Researcher: The surface in question belongs to a NERD domain-containing protein from Thermoproteus, where helices and adjoining loops mix hydrophobic side chains with charged ones. A 65-residue minibinder covers it.

The target is: MCLRRAVEDAVAGAPLDDEEKRCLEEAGLYRDGLLAPRPYLIFRALQSGARLDLAKLSRLLSWQDFEEVLMYIFEGWGYSAQRDVRLDCGGRRFEFDVVAWSRERVLVVEAKHWKYGGGRWATVARNHLDKVAKCLDKLRSLAPRVLPVVITLSSVSDIVEGVPVLSIALLADFLRNVDNLDDQILVLT

The starting binder is: MPPATQIAIEVYLFFIKNGGRYEIFQKMIPWSLEYLKMAIKEKPTPEKIEAYKYLEELLEEIRRR

The two are predicted to dock like this:
């Protein structure tokens, strides 16, 4: 699997050697000096199962880049998705990094670009849950089941007070299995 | 068919199947159009021409919003 090195170097803006160019070209990500967009490169590498260096990516990616990778993953799974969702709930304005929804569920995402989300995942998850709960009436207008989720560039996989806290590398697996997790994760109705 | 052209066709098929409302995949349209243009110049086929025409019209609609 050559995509790990090729995508990491392409995202870093490093010179690409002939093997890297061939690898990207075979994946449909490069031709005649034209690279696919950076978040799409990362999405395709994750989709292929490449084990990207998440610490390196956290230094290279903007918050916007990270959220766009999430958007590719959600939309690729058939969800509608929107970044920077602002809702007025109970006279206060709240902002959510990504909101993704299908007919069945709304995933409300706190996106932690840092490899350490301050080292306090319980606080992050709790604060996120509090915001989602305050906006639940508006969020459930999109779909009946509302799931708060924290997604990170760290290598975490945990459930904190019912809130999944996941590496971006595990998001696709989570989405594939979410129907089988209803007893283990918090679902707000 | 070159792999970049194949991905551009898959972007077109994605929108045919799913509609044009997917915001992030809409950002792939200009990239896909460039590779379809090259592929049509090399060897036109109905599939390539239909994909190009559909994505071009979709891009114009998106930009009017």
């Amino acid at each position: 699997m050559c995509l790990r090195r090729a995508v990491e170097d392409a995202v870093a803006g490093a010179p690409l050697d002939d093997e890297e160019k061939r690898c990207l070209e075979e994946a449909g990500l490069y031709r005649d000096g034209l690279l696919a967009p950076r978040p799409y490169l990362i999405f395709r590498a994750l989709q292929s199962g490449a084990r990207l260096d998440l610490a390196k990516l956290s230094r290279l990616l903007s918050w916007q880049d990270f959220e766009e990778v999430l958007m590719y993953i959600f939309e690729g799974w058939g969800y509608s998705a929107q970044r920077d969702v602002r809702l007025d709930c109970g006279g206060r304005r709240f902002e959510f990094d990504v909101v993704a929804w299908s007919r069945e569920r709304v995933l409300v995402v706190e996106a932690k670009h840092w490899k350490y989300g301050g080292g306090r995942w319980a606080t992050v998850a709790r604060n996120h849950l509090d915001k989602v709960a305050k906006c639940l009436d508006k969020l459930r207008s999109l779909a009946p089941r509302v799931l708060p989720v924290v997604i990170t560039l760290s290598s975490v996989s945990d459930i904190v007070e019912g809130v999944p806290v996941l590496s971006i590398a595990l998001l696709a697996d989570f989405l594939r299995n979410v129907d089988n997790l209803d007893d283990q994760i918090l679902v707000l109705t | 068919m070159p792999p970049a052209t194949q991905i551009a066709i898959e972007v077109y098929l994605f929108f045919i199947k799913n509609g044009g409302r997917y915001e992030i995949f809409q950002k792939m349209i200009p990239w896909s159009l460039e590779y379809l243009k090259m592929a049509i110049k090399e060897k036109p086929t109905p599939e390539k021409i239909e994909a190009y025409k559909y994505l071009e019209e979709l891009l114009e609609e998106i930009r009017r919003r």

Modeller: All structures and outcomes here are computed predictions, plausible but unconfirmed by measurement.

Researcher: Binder M28, in helix 2, rests against target P37, Y40 and Y72. Does M28->H outperform the start at binding?

Modeller: No, it is predicted to underperform. No reliable bound arrangement emerges, but histidine may be too polar and rigid for this patch of rings.

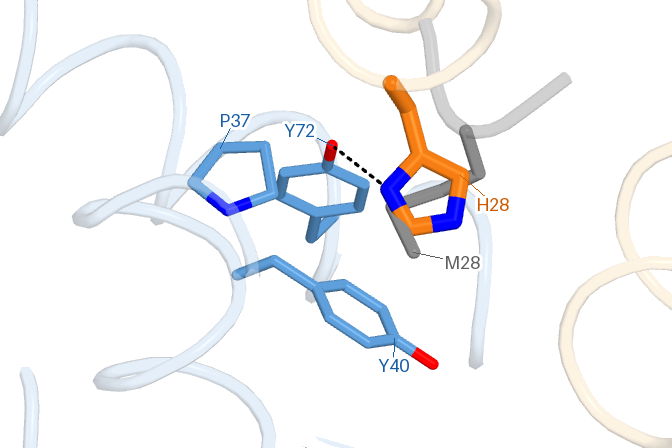
M28->H, with the old side chain gray, the new one orange, and target P37, Y40 and Y72 blue. The close-ups each come from a single predicted structure, whose polar contacts are dashed; the text counts only contacts that most of the models share.

Researcher: Binder F25, also in helix 2, touches target Y72 and E75. Would F25->D bind better or worse?

Modeller: Worse, by prediction. Its placement is uncertain, though losing the ring and putting an acid near target E75 could both hurt.

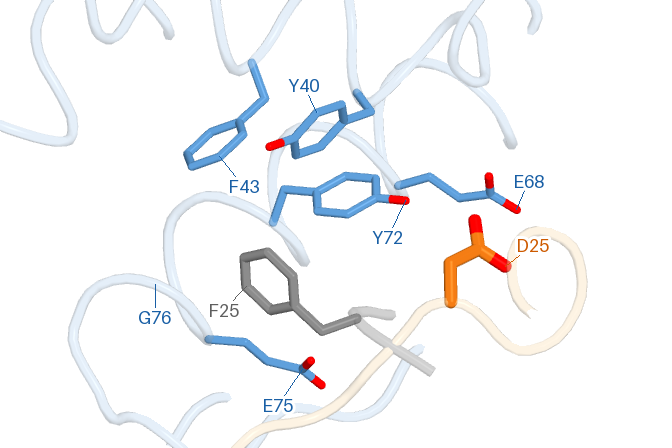
F25->D, overlaid on the earlier pose, with target Y72 and E75.

Researcher: Further along that helix, W31 covers target loop residues L29, L34 and A36. Does W31->Q hold on more tightly?

Modeller: Seemingly not; its modelled grip loosens. There is no trustworthy pose, but glutamine probably cannot replace tryptophan's broad hydrophobic face.

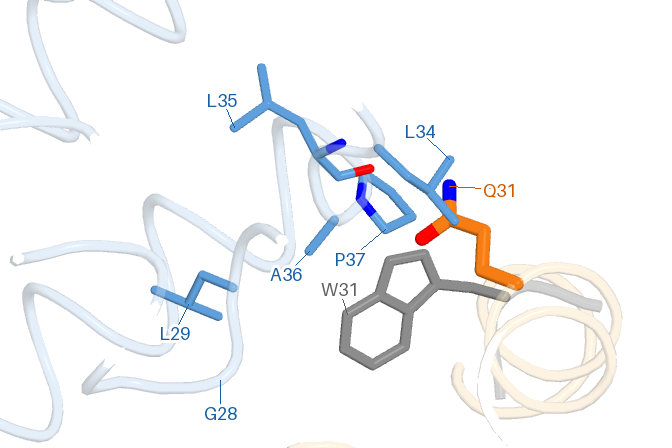
W31->Q, overlaid on the earlier pose, with target L29, L34 and A36.

Researcher: Binder I24, early in helix 2, meets target E68, M71, Y72 and E75. Is binding preserved with I24->N?

Modeller: Yes, predicted binding is essentially preserved, so the start stays. Asparagine still touches target M71 and Y72, hydrogen-bonds to E68's backbone, and bonds through its own backbone to E75, perhaps offsetting lost packing.

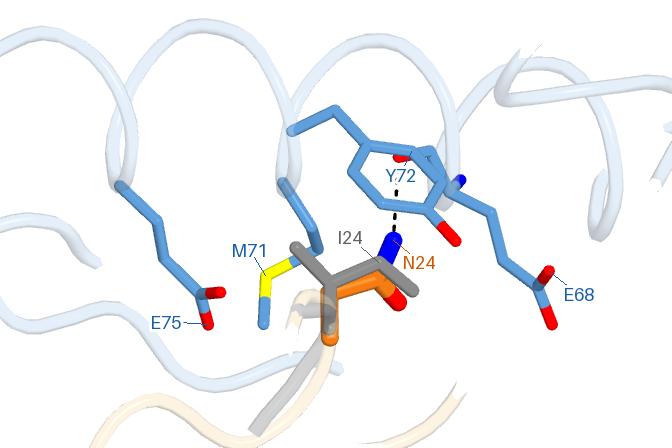
I24->N beside target E68, M71, Y72 and E75.

Researcher: Is I24->A, at the same spot, going to bind worse?

Modeller: No, it is predicted to bind far better and becomes the best design so far. Alanine sits against target M71 and Y72, with its backbone hydrogen-bonded to Y72 and E75. Binder F14 and E23 gain packing against target E75 and M71, respectively. The small side chain probably lets the helices settle closer.

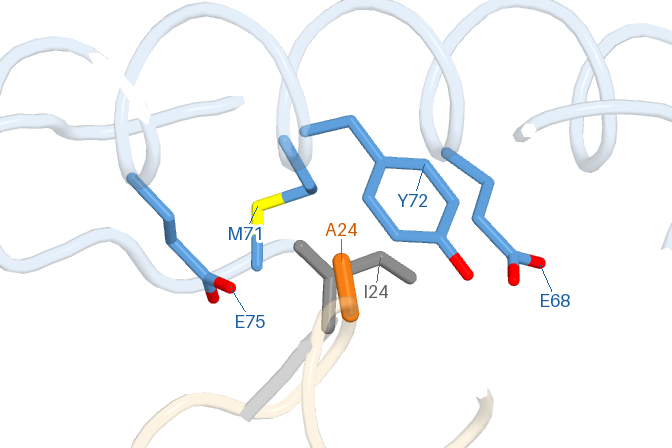
I24->A beside target E68, M71, Y72 and E75.

Researcher: With A24 carried forward, what's the verdict on P3->A? This helix 1 proline leans on target E26.

Modeller: Unfavourable, with weaker predicted binding. Alanine only grazes target E25 through G28, suggesting that the proline ring supplies useful packing.

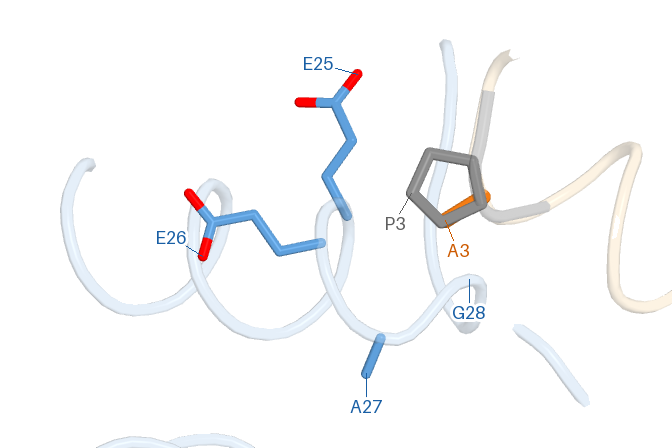
P3->A near target E25, E26, A27 and G28.

Researcher: Binder I7, in helix 1, contacts target G28 and Y40. Does I7->N outperform the best design so far?

Modeller: No, they are expected to perform alike, and I7 stays. Asparagine still touches target Y40 and hydrogen-bonds to it and to G28's backbone, while binder A4 and T5 reach target R31. Polar contacts apparently substitute for hydrophobic ones here.

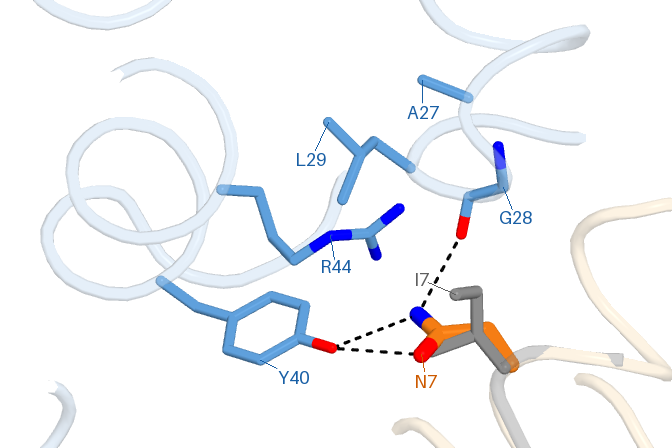
I7->N near target G28 and Y40.

Researcher: Binder A24 nestles against target M71 and Y72. Would A24->F bind better or worse?

Modeller: Far worse, in the prediction. Phenylalanine keeps the backbone bonds and touches target E68, M71 and R83. Binder residues 3 to 5 gain contacts, but I7, F14 and E23 lose some. The bulky ring probably shifts the whole binder.

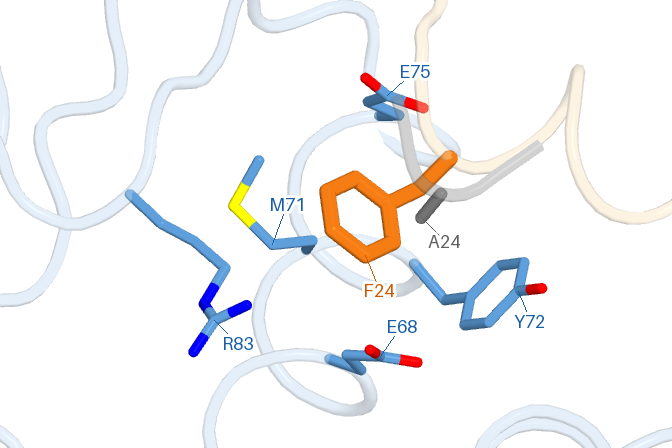
A24->F among target E68, M71, Y72, E75 and R83.

Researcher: Binder M38, in helix 2, only brushes target D32 and L34. Does M38->A hold on more tightly?

Modeller: Seemingly not; its computed grip loosens greatly. Alanine makes no lasting target contact, though losing so light a touch hardly explains the size of the drop.

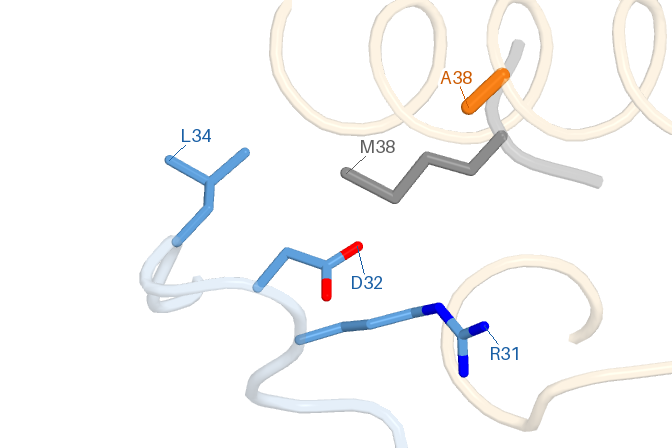
M38->A near target R31, D32 and L34.

Researcher: Binder Y35, in helix 2, lies against target R31 and L34 and hydrogen-bonds to their backbones. Is binding preserved with Y35->I?

Modeller: Preserved and improved, by prediction, so I35 joins A24 in the best design so far. Isoleucine touches only target L34. Binder W31 loses target G28, while binder A4 and T5 engage target R31. A compact side chain may let this loop fit better, outweighing the lost bonds.

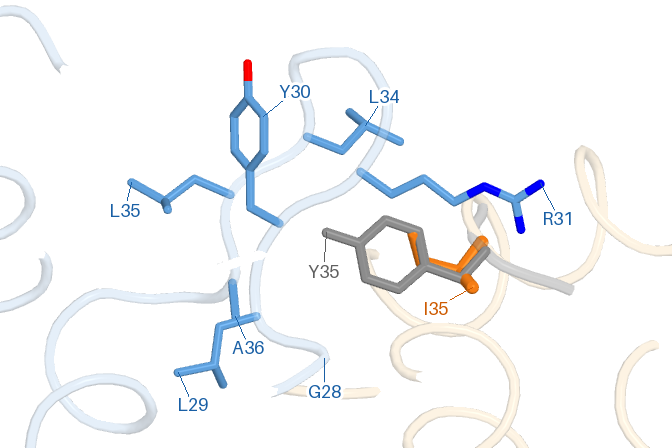
Y35->I beside target R31 and L34.

Researcher: Binder K27, in helix 2, forms a salt bridge with target E68, near the positive R83. Is K27->R going to bind worse?

Modeller: No, about equally in the model, so K27 stays. Arginine keeps both the bridge and the like-charged neighbour, presumably leaving the balance unchanged.

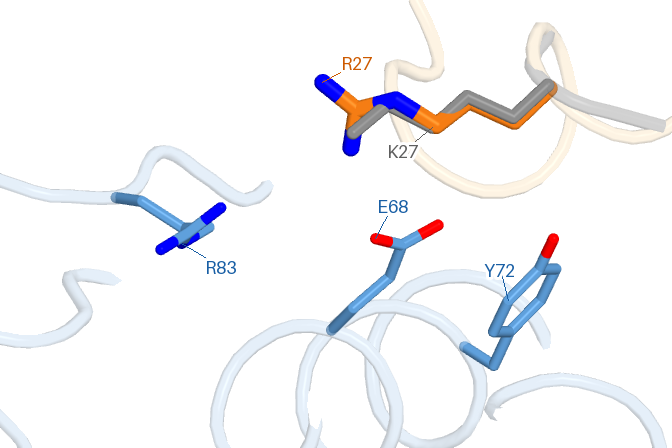
K27->R near target E68 and R83.

Researcher: Binder loop residue E23 touches target M71, and its backbone hydrogen-bonds to target E75. What's the verdict on E23->I?

Modeller: Unfavourable, with weaker predicted binding. Isoleucine keeps the M71 contact but loses the bond, and binder A24 loses both backbone bonds and its packing against target Y72. Disturbing this anchor probably outweighs new contacts from binder F25, W31 and I35.

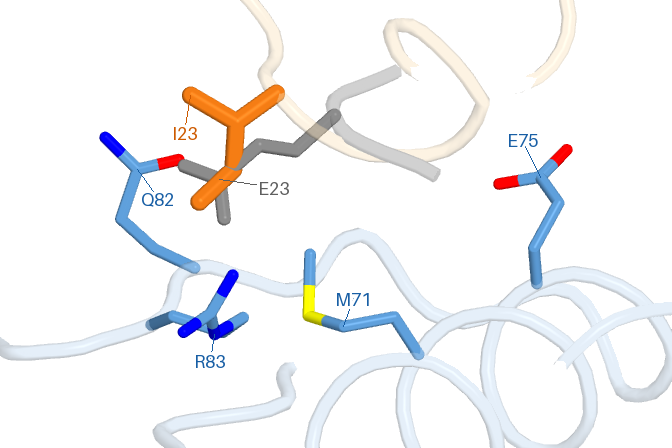
E23->I near target M71 and E75.

Researcher: Binder M28 still covers target P37, Y40 and Y72. With A24 and I35 in place, does M28->H outperform the best design so far?

Modeller: No, it is predicted to underperform by a wide margin. Histidine reaches only target Y40, although binder W31 gains a bond to target L35's backbone. Methionine's flexible, nonpolar chain seems better able to span the patch.

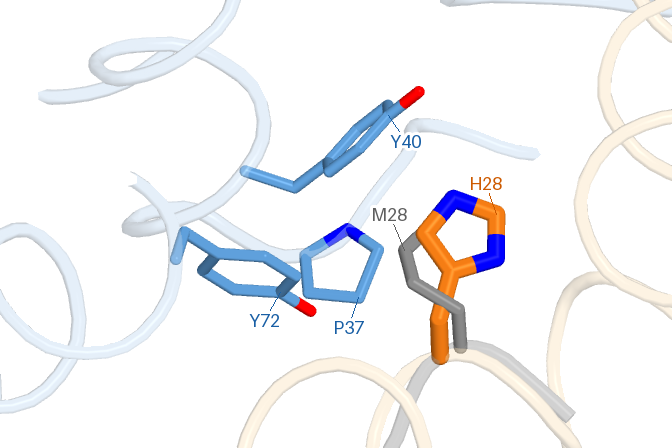
M28->H against target P37, Y40 and Y72.

Researcher: Would M28->Q, facing those same residues, bind better or worse?

Modeller: Far worse, as modelled. Glutamine touches target Y40 and Y72 but misses P37, and binder E42 approaches the like-charged target D32. Similar length apparently cannot make up for a polar tip.

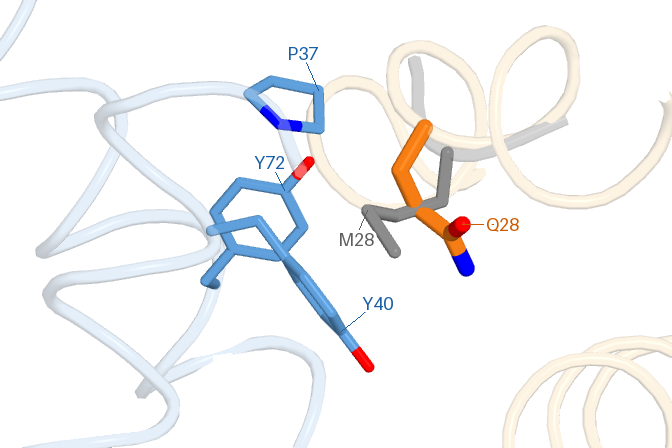
M28->Q against target P37, Y40 and Y72.

Researcher: At this step, binder F25 contacts target F43, Y72, E75 and G76, with a backbone bond to E75. Does F25->Y hold on more tightly?

Modeller: Seemingly not; its predicted grip stays similar, and F25 remains. Tyrosine keeps target Y72, E75 and the bond, while binder I35 shifts from target L34 to R31. Retaining an aromatic ring appears sufficient.

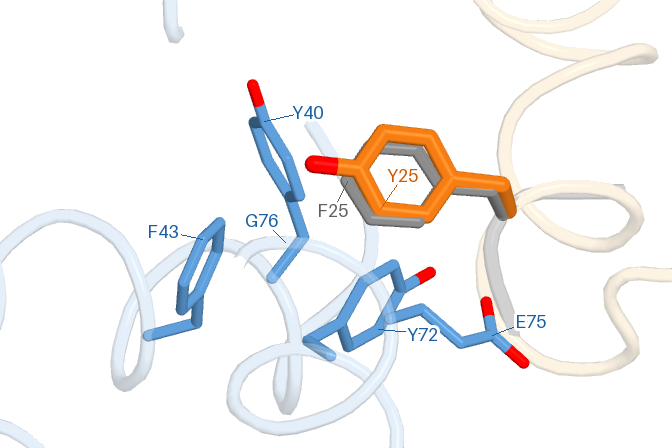
F25->Y among target F43, Y72, E75 and G76.

Researcher: Is binding preserved when that ring is replaced through F25->P?

Modeller: No, predicted binding is sharply reduced. Proline scarcely reaches target Y72 and E75, and binder F14 loses target E75. The likely cause is that proline offers neither an aromatic face nor a backbone NH for hydrogen bonding.

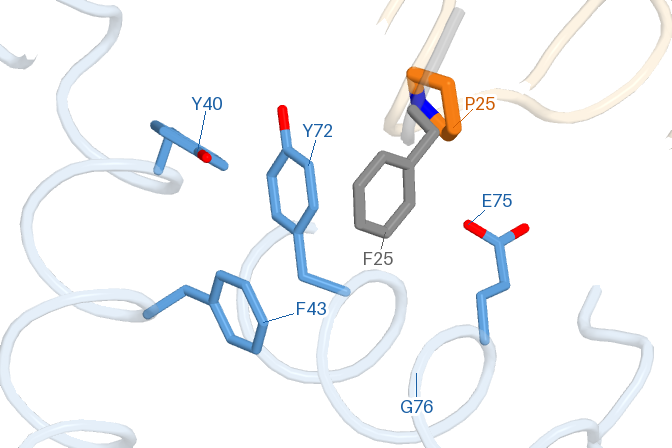
F25->P among target F43, Y72, E75 and G76.

Researcher: Binder F14, in helix 1, rests on target E75. Is F14->R going to bind worse?

Modeller: No, about equally by prediction, so F14 stays. Arginine hydrogen-bonds to target E75's backbone, binder I35 gains target R31, and binder F25 loses target G76. These exchanges may cancel out.

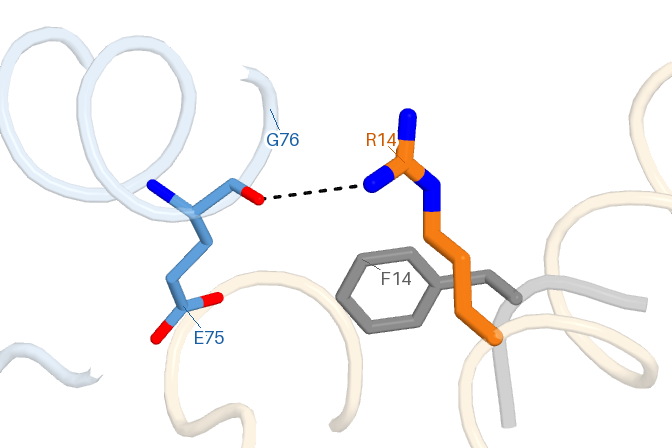
F14->R near target E75 and G76.

Researcher: Which design ranks highest overall?

Modeller: The one carrying the mutations I24->A and Y35->I. It is predicted to bind far better than the start, with a confidently modelled interface.

Its sequence is: MPPATQIAIEVYLFFIKNGGRYEAFQKMIPWSLEILKMAIKEKPTPEKIEAYKYLEELLEEIRRR

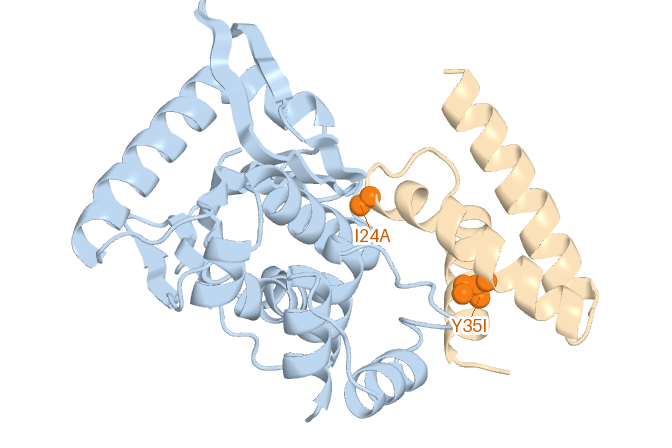
The whole complex, with the target pale blue, the binder pale orange, and binder A24 and I35 as orange spheres.

Researcher: What does this target want from a binder?

Modeller: The predictions favour an interface carried mainly by binder helix 2. Against the target helix bearing M71, Y72 and E75, they prefer a tiny side chain at binder position 24 and an aromatic one at 25, with backbone hydrogen bonds from positions 23 to 25. Binder M28 spans target P37, Y40 and Y72, while binder W31, a compact I35 and M38 give hydrophobic cover to the loop around target L34.

Towards the edges, binder P3 is worth keeping, and binder K27 and E42 form salt bridges with target E68 and R31. The binder tolerates asparagine at 7 and arginine at 14 or 27. The predictions argue against bulk at 24, proline or aspartate at 25, isoleucine at 23, polar replacements at 28 or 31, and trimming 3 or 38 to alanine.